# Nanobody mutations against a tetratricopeptide repeat protein

Target, a tetratricopeptide repeat-containing protein from Alphaproteobacteria: MRKAADILYLLSTYAIKGQFVEKALIYSQSGHHLFPQDTRLLETYVFSLLLNGNYEKAEEVLKSTDIRSQNLDFLRLRLSMILKKTTEEKTQLARMYLST

Starting nanobody, numbered sequentially along the chain: QVQLVESGGGLVQAGGSLRLSCAASGSIALIIEMGWYRQAPGKQRELVAAIDFLGEIDYADSVKGRFTLSRDNAKNTVYLQMNSLKPEDTAVYYCNVKSRGDYWGQGTQVTVSS

A model of the two together, with the target as the first chain:
Amino acid sequence: MRKAADILYLLSTYAIKGQFVEKALIYSQSGHHLFPQDTRLLETYVFSLLLNGNYEKAEEVLKSTDIRSQNLDFLRLRLSMILKKTTEEKTQLARMYLST
Amino acid sequence: QVQLVESGGGLVQAGGSLRLSCAASGSIALIIEMGWYRQAPGKQRELVAAIDFLGEIDYADSVKGRFTLSRDNAKNTVYLQMNSLKPEDTAVYYCNVKSRGDYWGQGTQVTVSS
């Protein structure tokens, strides 16, 4: 149903650009669920997860897909940097504790 | 939070070219959209060109074919190459970044003399 996928994609991108982050996630999640092979909807879904701070779910979704795109590769890199920074912050706090 | 550094404006003769640059720095996790708006005296601020998080570029009709927006993701920087400039392109050009908020540069003057 190309028209329904196009509508959900437009709603998702408008919500993202308007910074309605919860609506962006609702529309893009529905879009990806209904059209799991639509690359645009997967990209907007992953971006919406990141906007909402749902990093673990974003990682699950990215691991579960065989779809490849430049936008998805960029999102994978961005997510790995976010997760690495969080780990480094925890390690740094532990090191401070052990040094006292 | 987010600082925008604009450069490249100035005075140029009609038919000439200018290249604008805008670098975003600060607390930037995700950029939703980045680009350029302009405002001529007595007119409302209007979109010139913007690139979104998917890499899609939207140009104002009045600049299509003459202006080219490009992005360096590693530097969080956009460039506006302005060719075949006309006196009606005279305006203050503002960099805009949408990233957990809406951020504007101070503006750079572009003046195209006939």

All structures and outcomes here come from computation, not from laboratory measurement.

## Step 1: L30N and I32N

Problem: In the binder's CDR1, Leu30 rests against target Phe47, Leu50 and Leu51, while Ile32 meets target Ile16, Lys17, Gln19, Phe47 and Leu51. Are L30N and I32N together predicted to be deleterious to binding?

Solution: Yes, severely, and the starting design stays. No reliable bound arrangement emerges. Polar amides probably suit this largely hydrophobic patch poorly, though neither mutation can be blamed alone.

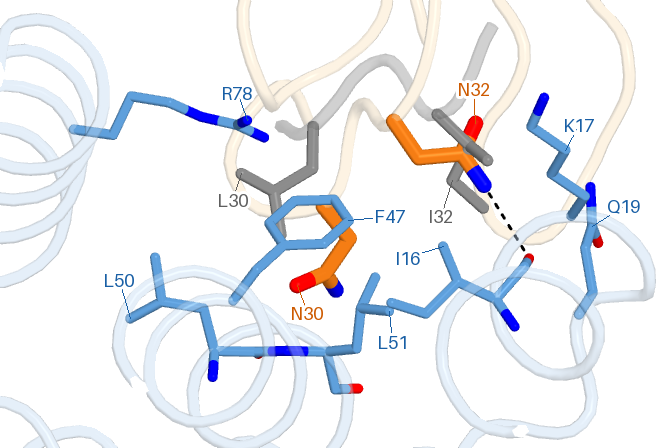
L30N and I32N near target Ile16, Phe47 and Leu51, with old side chains gray, new ones orange and target residues blue. Each close-up shows one of several predicted models, with close polar atoms joined by dashes; the discussion ignores those that don't recur across predictions.

## Step 2: L54F

Problem: Binder Leu54, in CDR2, contacts target Tyr9 and Glu43, and its backbone hydrogen-bonds to target Asn71. Does L54F make the binder less effective in the prediction?

Solution: No, more effective, and L54F is carried forward. The ring reaches target Thr13, Ile16, Glu43, Thr44 and Phe47, while binder Phe53 trades target Ile16 for Asn71, Phe74 and Leu75. The larger side chain may cover these helices more fully.

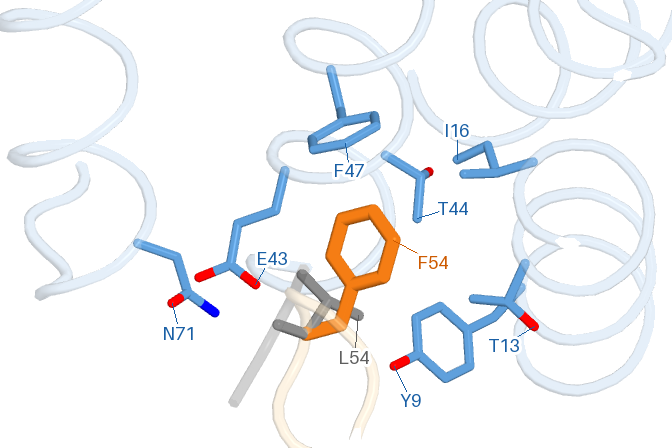
L54F near target Tyr9, Thr13, Glu43 and Phe47.

## Step 3: L30V

Problem: Binder Leu30 now touches target Phe47 and Leu50. If the best design so far acquires L30V, which way would predicted binding move?

Solution: Upward, so L30V is kept. Valine touches target Leu51 as well, and in CDR3, binder Arg100 gains contact with target Val21 and binder Asp102 hydrogen-bonds to target Gln19. A smaller, still hydrophobic side chain may let the loops settle better.

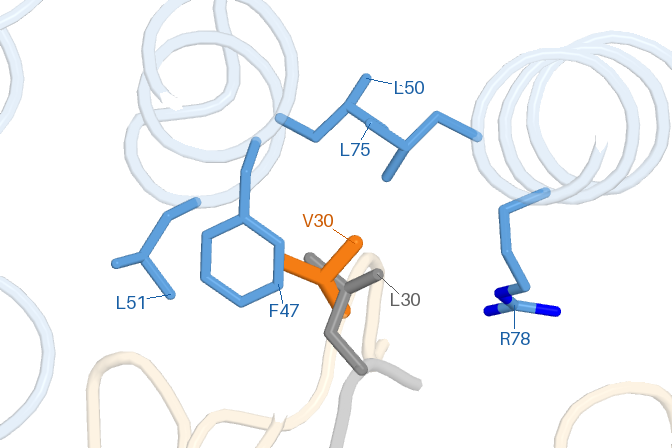
L30V beside target Phe47, Leu50 and Leu51.

## Step 4: S27Y and A29L

Problem: In CDR1, binder Ser27 grazes target Lys85. Binder Ala29 sits against target Leu50 and Tyr55, its backbone hydrogen-bonded to target Arg78. Is the variant with S27Y and A29L predicted to bind more tightly than the best design so far?

Solution: No, less tightly, and both are dropped. Tyr27 finds no stable partner, Leu29 only brushes target Arg78, and the backbone bonds from binder residues 28 and 29 to that arginine disappear. The added bulk may displace the loop.

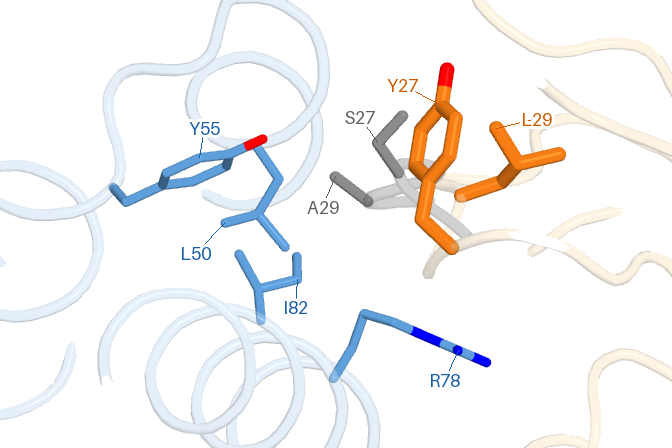
S27Y and A29L near target Leu50, Tyr55, Arg78 and Ile82.

## Step 5: D102H

Problem: Binder Asp102 hydrogen-bonds to Gln19 in a target loop. Is D102H expected to gain or lose affinity?

Solution: Neither; predicted affinity holds, and Asp102 stays. Histidine makes only glancing contact with target Gln19, while binder Lys98 gains a hydrogen bond to the backbone of target Lys17, perhaps compensating.

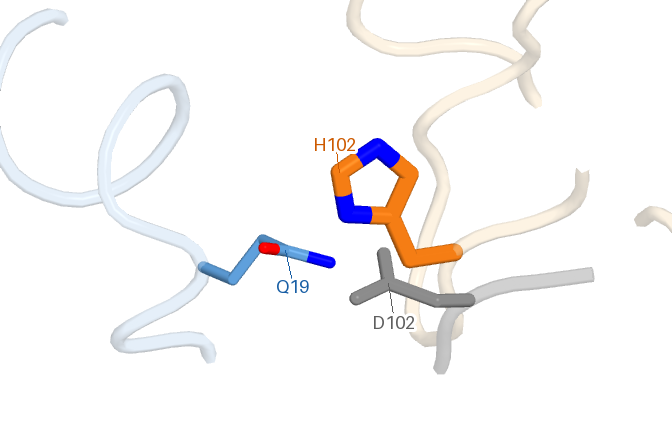
D102H beside target Gln19.

## Step 6: I28M

Problem: Binder Ile28, in CDR1, hydrogen-bonds through its backbone to target Arg78. How would you characterise the predicted outcome of I28M?

Solution: Binding is essentially unchanged, and Ile28 stays. Methionine keeps the same bond, which probably depends more on the loop's shape than on this side chain.

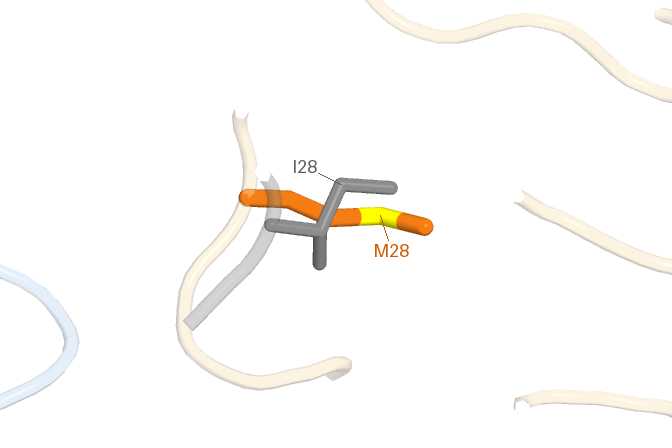
I28M, with no target residue close enough to be drawn.

## Step 7: G26L and S99K

Problem: Binder Gly26, in CDR1, skims target Lys85, and the backbone of binder Ser99, in CDR3, hydrogen-bonds to target Gln19. Are G26L and S99K together predicted to be deleterious?

Solution: Yes, and neither is kept. Lys99 retains the bond, but Leu26 makes no lasting contact. Binder Ile28 and Ala29 let go of target Arg78, and binder Ile32 leaves target Phe47. This suggests CDR1 has shifted, though either mutation could be responsible.

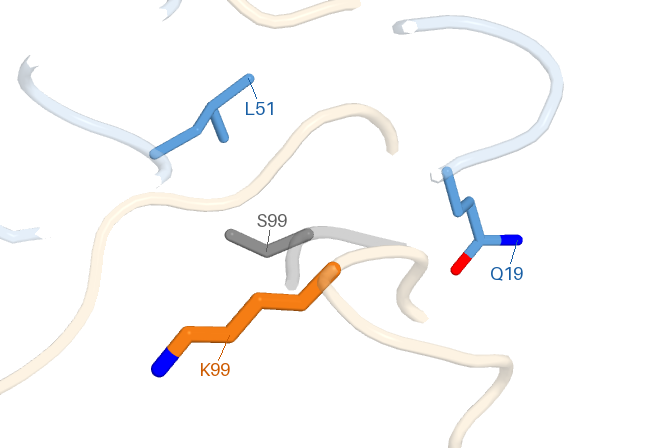
S99K near target Gln19 and Leu51.

## Step 8: I32R

Problem: Binder Ile32 lies against target Ile16, Phe47 and Leu51. Does I32R render the binder less effective in the prediction?

Solution: Yes, so Ile32 stays. Arginine keeps those contacts and adds hydrogen bonds to target Gln19 and the backbone of target Ile16 and Lys17. However, binder Ser99 and Asp102 lose their bonds to Gln19. The long, charged side chain may compete with CDR3 and be costly to bury.

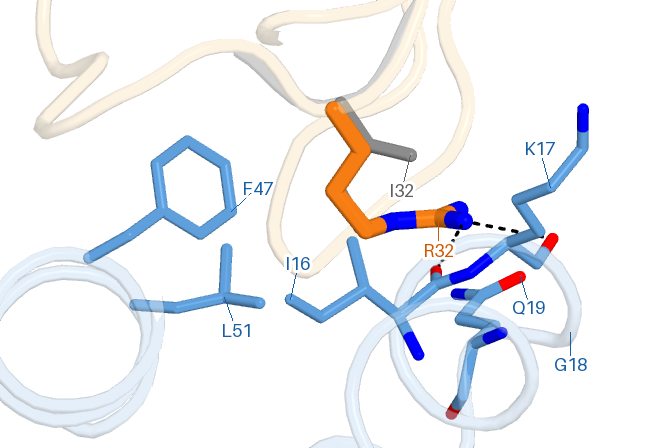
I32R among target Ile16, Lys17, Gln19, Phe47 and Leu51.

## Step 9: I28T and F53S

Problem: The backbone of binder Ile28 bonds to target Arg78, and binder Phe53, in CDR2, leans on target Phe47. With I28T and F53S, which way would predicted binding move?

Solution: Sharply downward, and both are discarded. Thr28 has no persistent contact, and binder Asp52 loses its salt bridge to target Lys17. Ser53 still touches target Phe47 but offers far less surface than a ring. That is a plausible cause, although the pair is not separated.

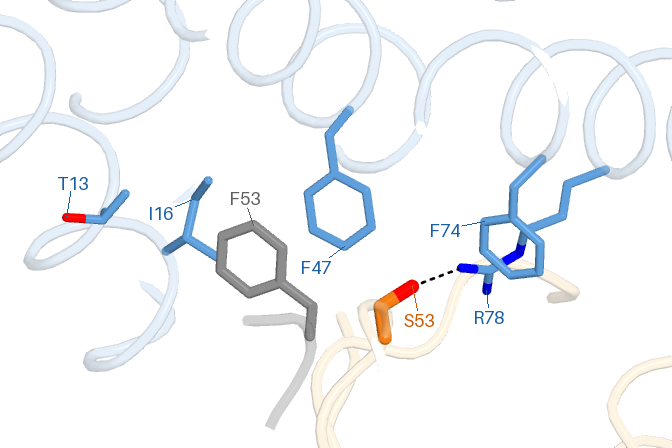
F53S near target Thr13, Ile16, Phe47 and Phe74.

## Step 10: F54T and R100V

Problem: Binder Phe54 now touches target Thr13. Binder Arg100 lies against target Val21, forms a salt bridge with Glu22 and hydrogen-bonds to Asn52. Do F54T and R100V give tighter predicted binding than the best design so far?

Solution: No, much weaker, and neither is kept. The binder cannot be placed with confidence. Valine cannot reproduce arginine's polar contacts, which may explain the loss, but F54T could also contribute.

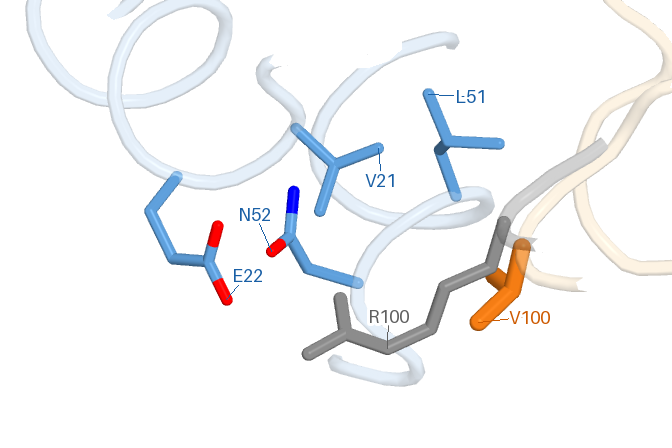
R100V laid onto the earlier design's pose, near target Val21, Glu22 and Asn52.

## Step 11: D102E

Problem: Binder Asp102 still hydrogen-bonds to target Gln19. Is D102E expected to gain or lose affinity?

Solution: Neither; predicted affinity stays level, and Asp102 remains. The longer glutamate keeps the charge but only grazes target Gln19. Together with the histidine result, this suggests the bond is dispensable.

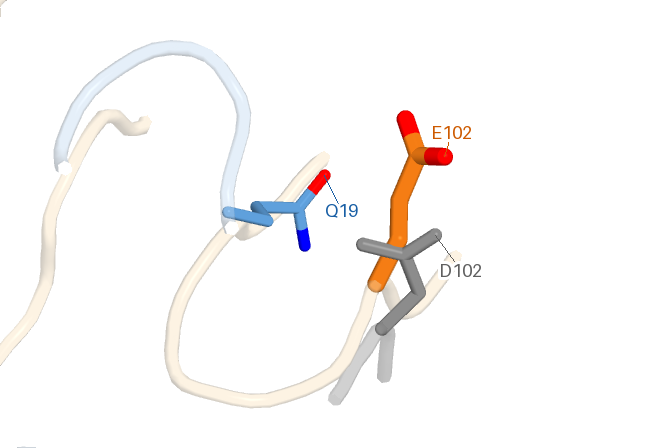
D102E beside target Gln19.

## Step 12: G26P

Problem: Binder Gly26 has only slight contact with target Lys85. What binding outcome is predicted for G26P?

Solution: Little change, so Gly26 stays. Proline gains a backbone hydrogen bond to target Arg78. The loop apparently tolerates the rigid ring, but the new bond brings no evident benefit.

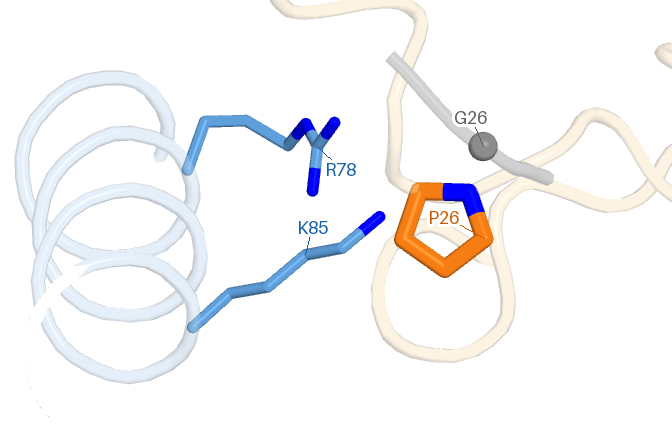
G26P near target Arg78 and Lys85.

## Step 13: R100P

Problem: Binder Arg100 engages target Val21, Glu22 and Asn52. Is R100P predicted to be deleterious to binding?

Solution: Yes, strongly, and Arg100 stays. Proline trades those partners for target Leu51, while binder Ser99 and Asp102 lose their bonds to target Gln19. It lacks arginine's reach and charge, and may also distort CDR3.

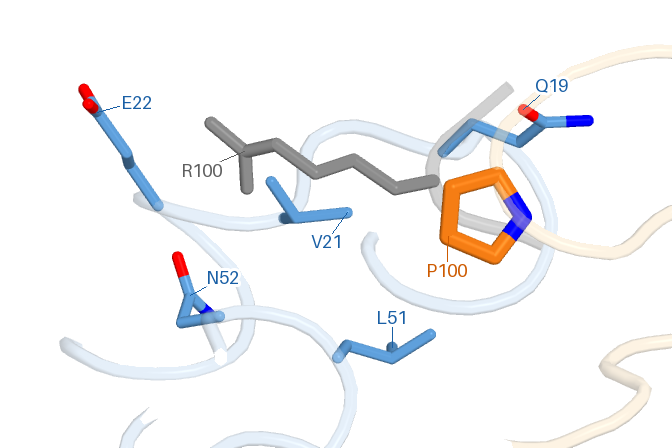
R100P near target Gln19, Val21, Glu22, Leu51 and Asn52.

## Step 14: G26Q and F54L

Problem: Binder Gly26 brushes target Lys85, and binder Phe54 rests on target Thr13. Do G26Q and F54L, which restores the original leucine, make the binder less effective in the prediction?

Solution: No, more effective, and both are carried forward. Gln26 hydrogen-bonds to target Arg78 through backbone and side chain, and lies against target Met81. Leu54 only skims target Tyr9 and Lys17, while binder Phe53 takes over Thr13. Firmer CDR1 anchoring is a plausible reason, but neither mutation is tested alone in this background.

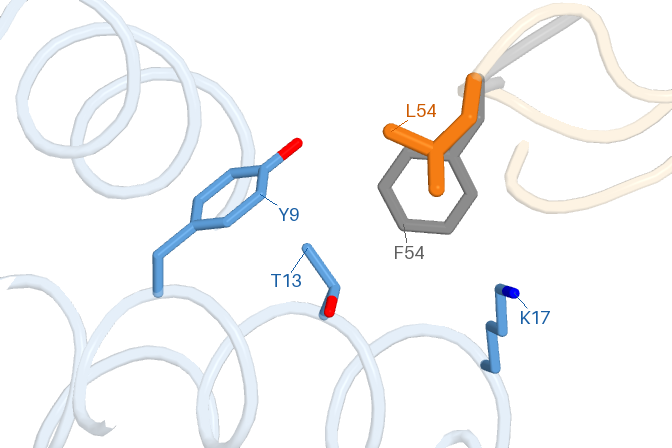
F54L near target Tyr9, Thr13 and Lys17.

## Step 15: I32L

Problem: Binder Ile32 now meets target Ile16, Gln19, Phe47 and Leu51. If the best design so far acquires I32L, which way would predicted binding move?

Solution: Steeply downward, so Ile32 stays. Leucine keeps target Gln19 and Phe47 but loses Ile16 and Leu51, and binder Lys98 and Asp102 lose their contacts with Gln19. Since the two residues are isomers, the site probably needs isoleucine's branching pattern as well as its hydrophobicity.

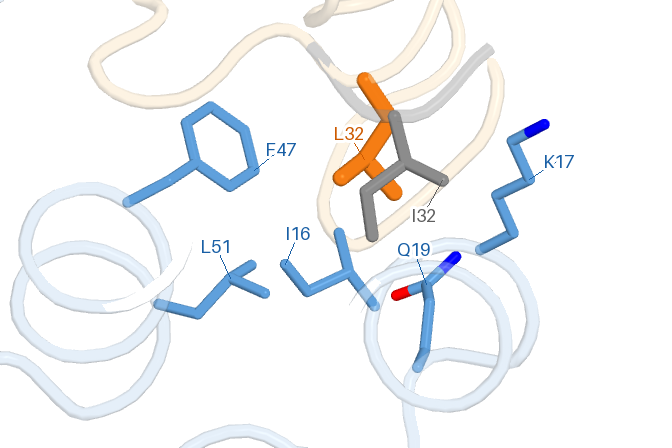
I32L among target Ile16, Gln19, Phe47 and Leu51.

## Step 16: I31V and S99T

Problem: Binder Ile31, in CDR1, grazes target Phe47, and the backbone of binder Ser99 bonds to target Gln19. Do I31V and S99T give tighter predicted binding than the best design so far?

Solution: No, about as tight, and neither is adopted. Both contacts persist, although binder Ile32 loses target Phe47. These conservative mutations probably matter little because neither side chain does much at the interface.

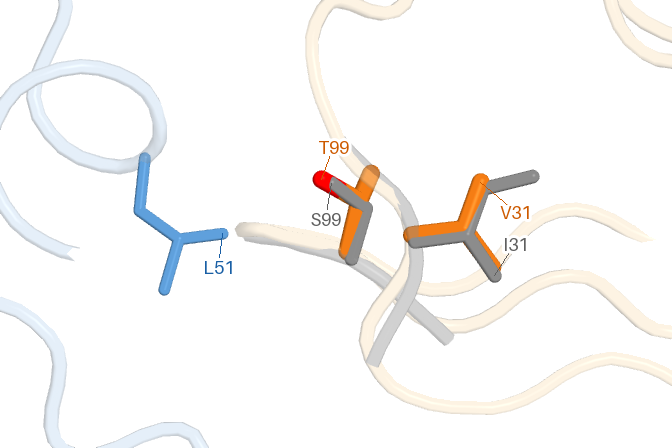
I31V and S99T, with target Leu51 drawn.

## Step 17: R100V

Problem: Binder Arg100 now touches target Val21 and hydrogen-bonds to target Asn52. Is R100V on its own expected to gain or lose affinity?

Solution: It is predicted to lose a great deal, and Arg100 stays. No dependable placement of the binder is found. This mutation alone is enough here, probably because valine is too short and nonpolar to replace the arginine.

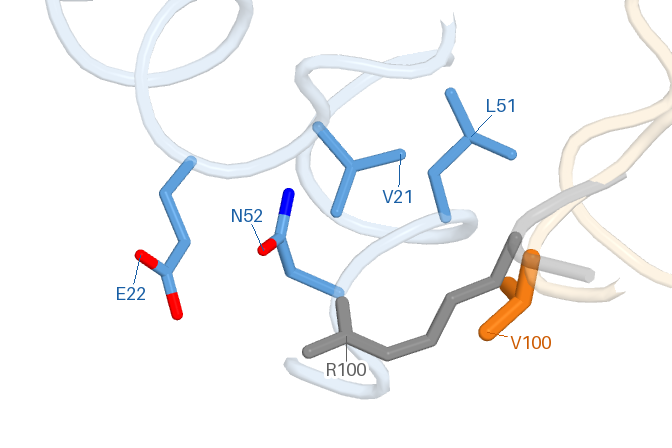
R100V laid onto the earlier design's pose, beside target Val21, Glu22, Leu51 and Asn52.

## Step 18: S27Q

Problem: Binder Ser27 lightly touches target Lys85. How would you characterise the predicted outcome of S27Q?

Solution: Binding is about the same, and Ser27 stays. Glutamine merely brushes target Ile82 instead, suggesting a peripheral position.

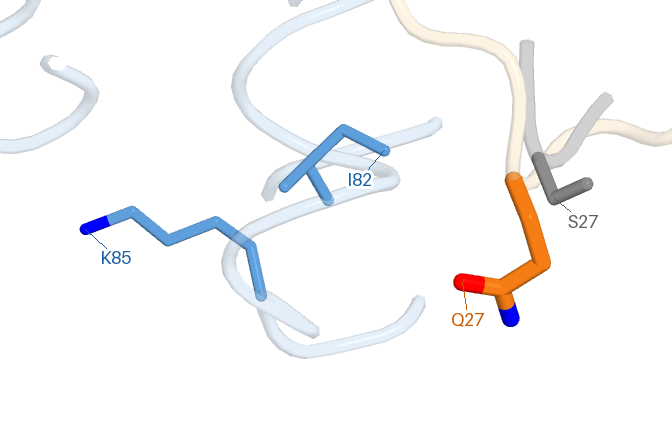
S27Q near target Ile82 and Lys85.

## What the target wants

The overall best design comes from step 14 and differs from the start by G26Q and L30V. It is predicted to bind far better, with a confidently modelled interface.

Final sequence: QVQLVESGGGLVQAGGSLRLSCAASQSIAVIIEMGWYRQAPGKQRELVAAIDFLGEIDYADSVKGRFTLSRDNAKNTVYLQMNSLKPEDTAVYYCNVKSRGDYWGQGTQVTVSS

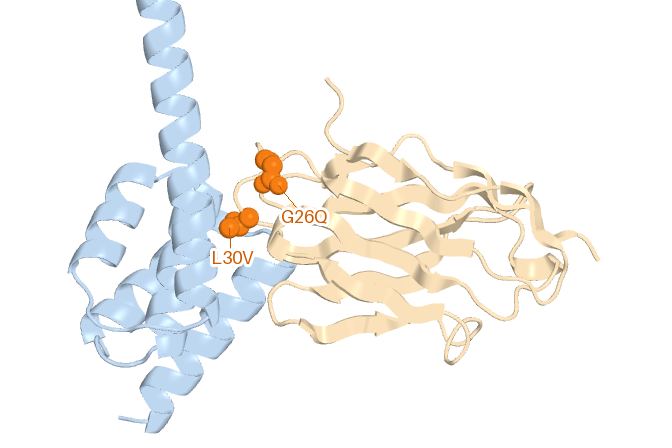
The final complex, with the target pale blue, the binder pale orange and side chains that differ from the start as orange spheres.

The predictions favor compact hydrophobic side chains over target Ile16, Phe47, Leu50 and Leu51: valine at binder position 30 and specifically isoleucine at 32. The best design also lays binder Phe53 against this patch, though its contribution is never isolated. The preference for phenylalanine or leucine at 54 remains unsettled.

Around that core, they favor binder Arg100 reaching target Val21 and Asn52, and a CDR1 whose residues 26, 28 and 29 hydrogen-bond to target Arg78. In the final model, binder Asp52 and Glu56 pair with target Lys17, and the backbone of binder Ser99 holds target Gln19. Binder positions 27, 28, 31, 99 and 102 tolerate modest changes without predicted gain.

The predictions argue against arginine or leucine at binder position 32, and valine or proline at 100. From paired mutations only, they also caution against asparagines at 30 and 32, added bulk at 27 and 29, and removing the ring at 53.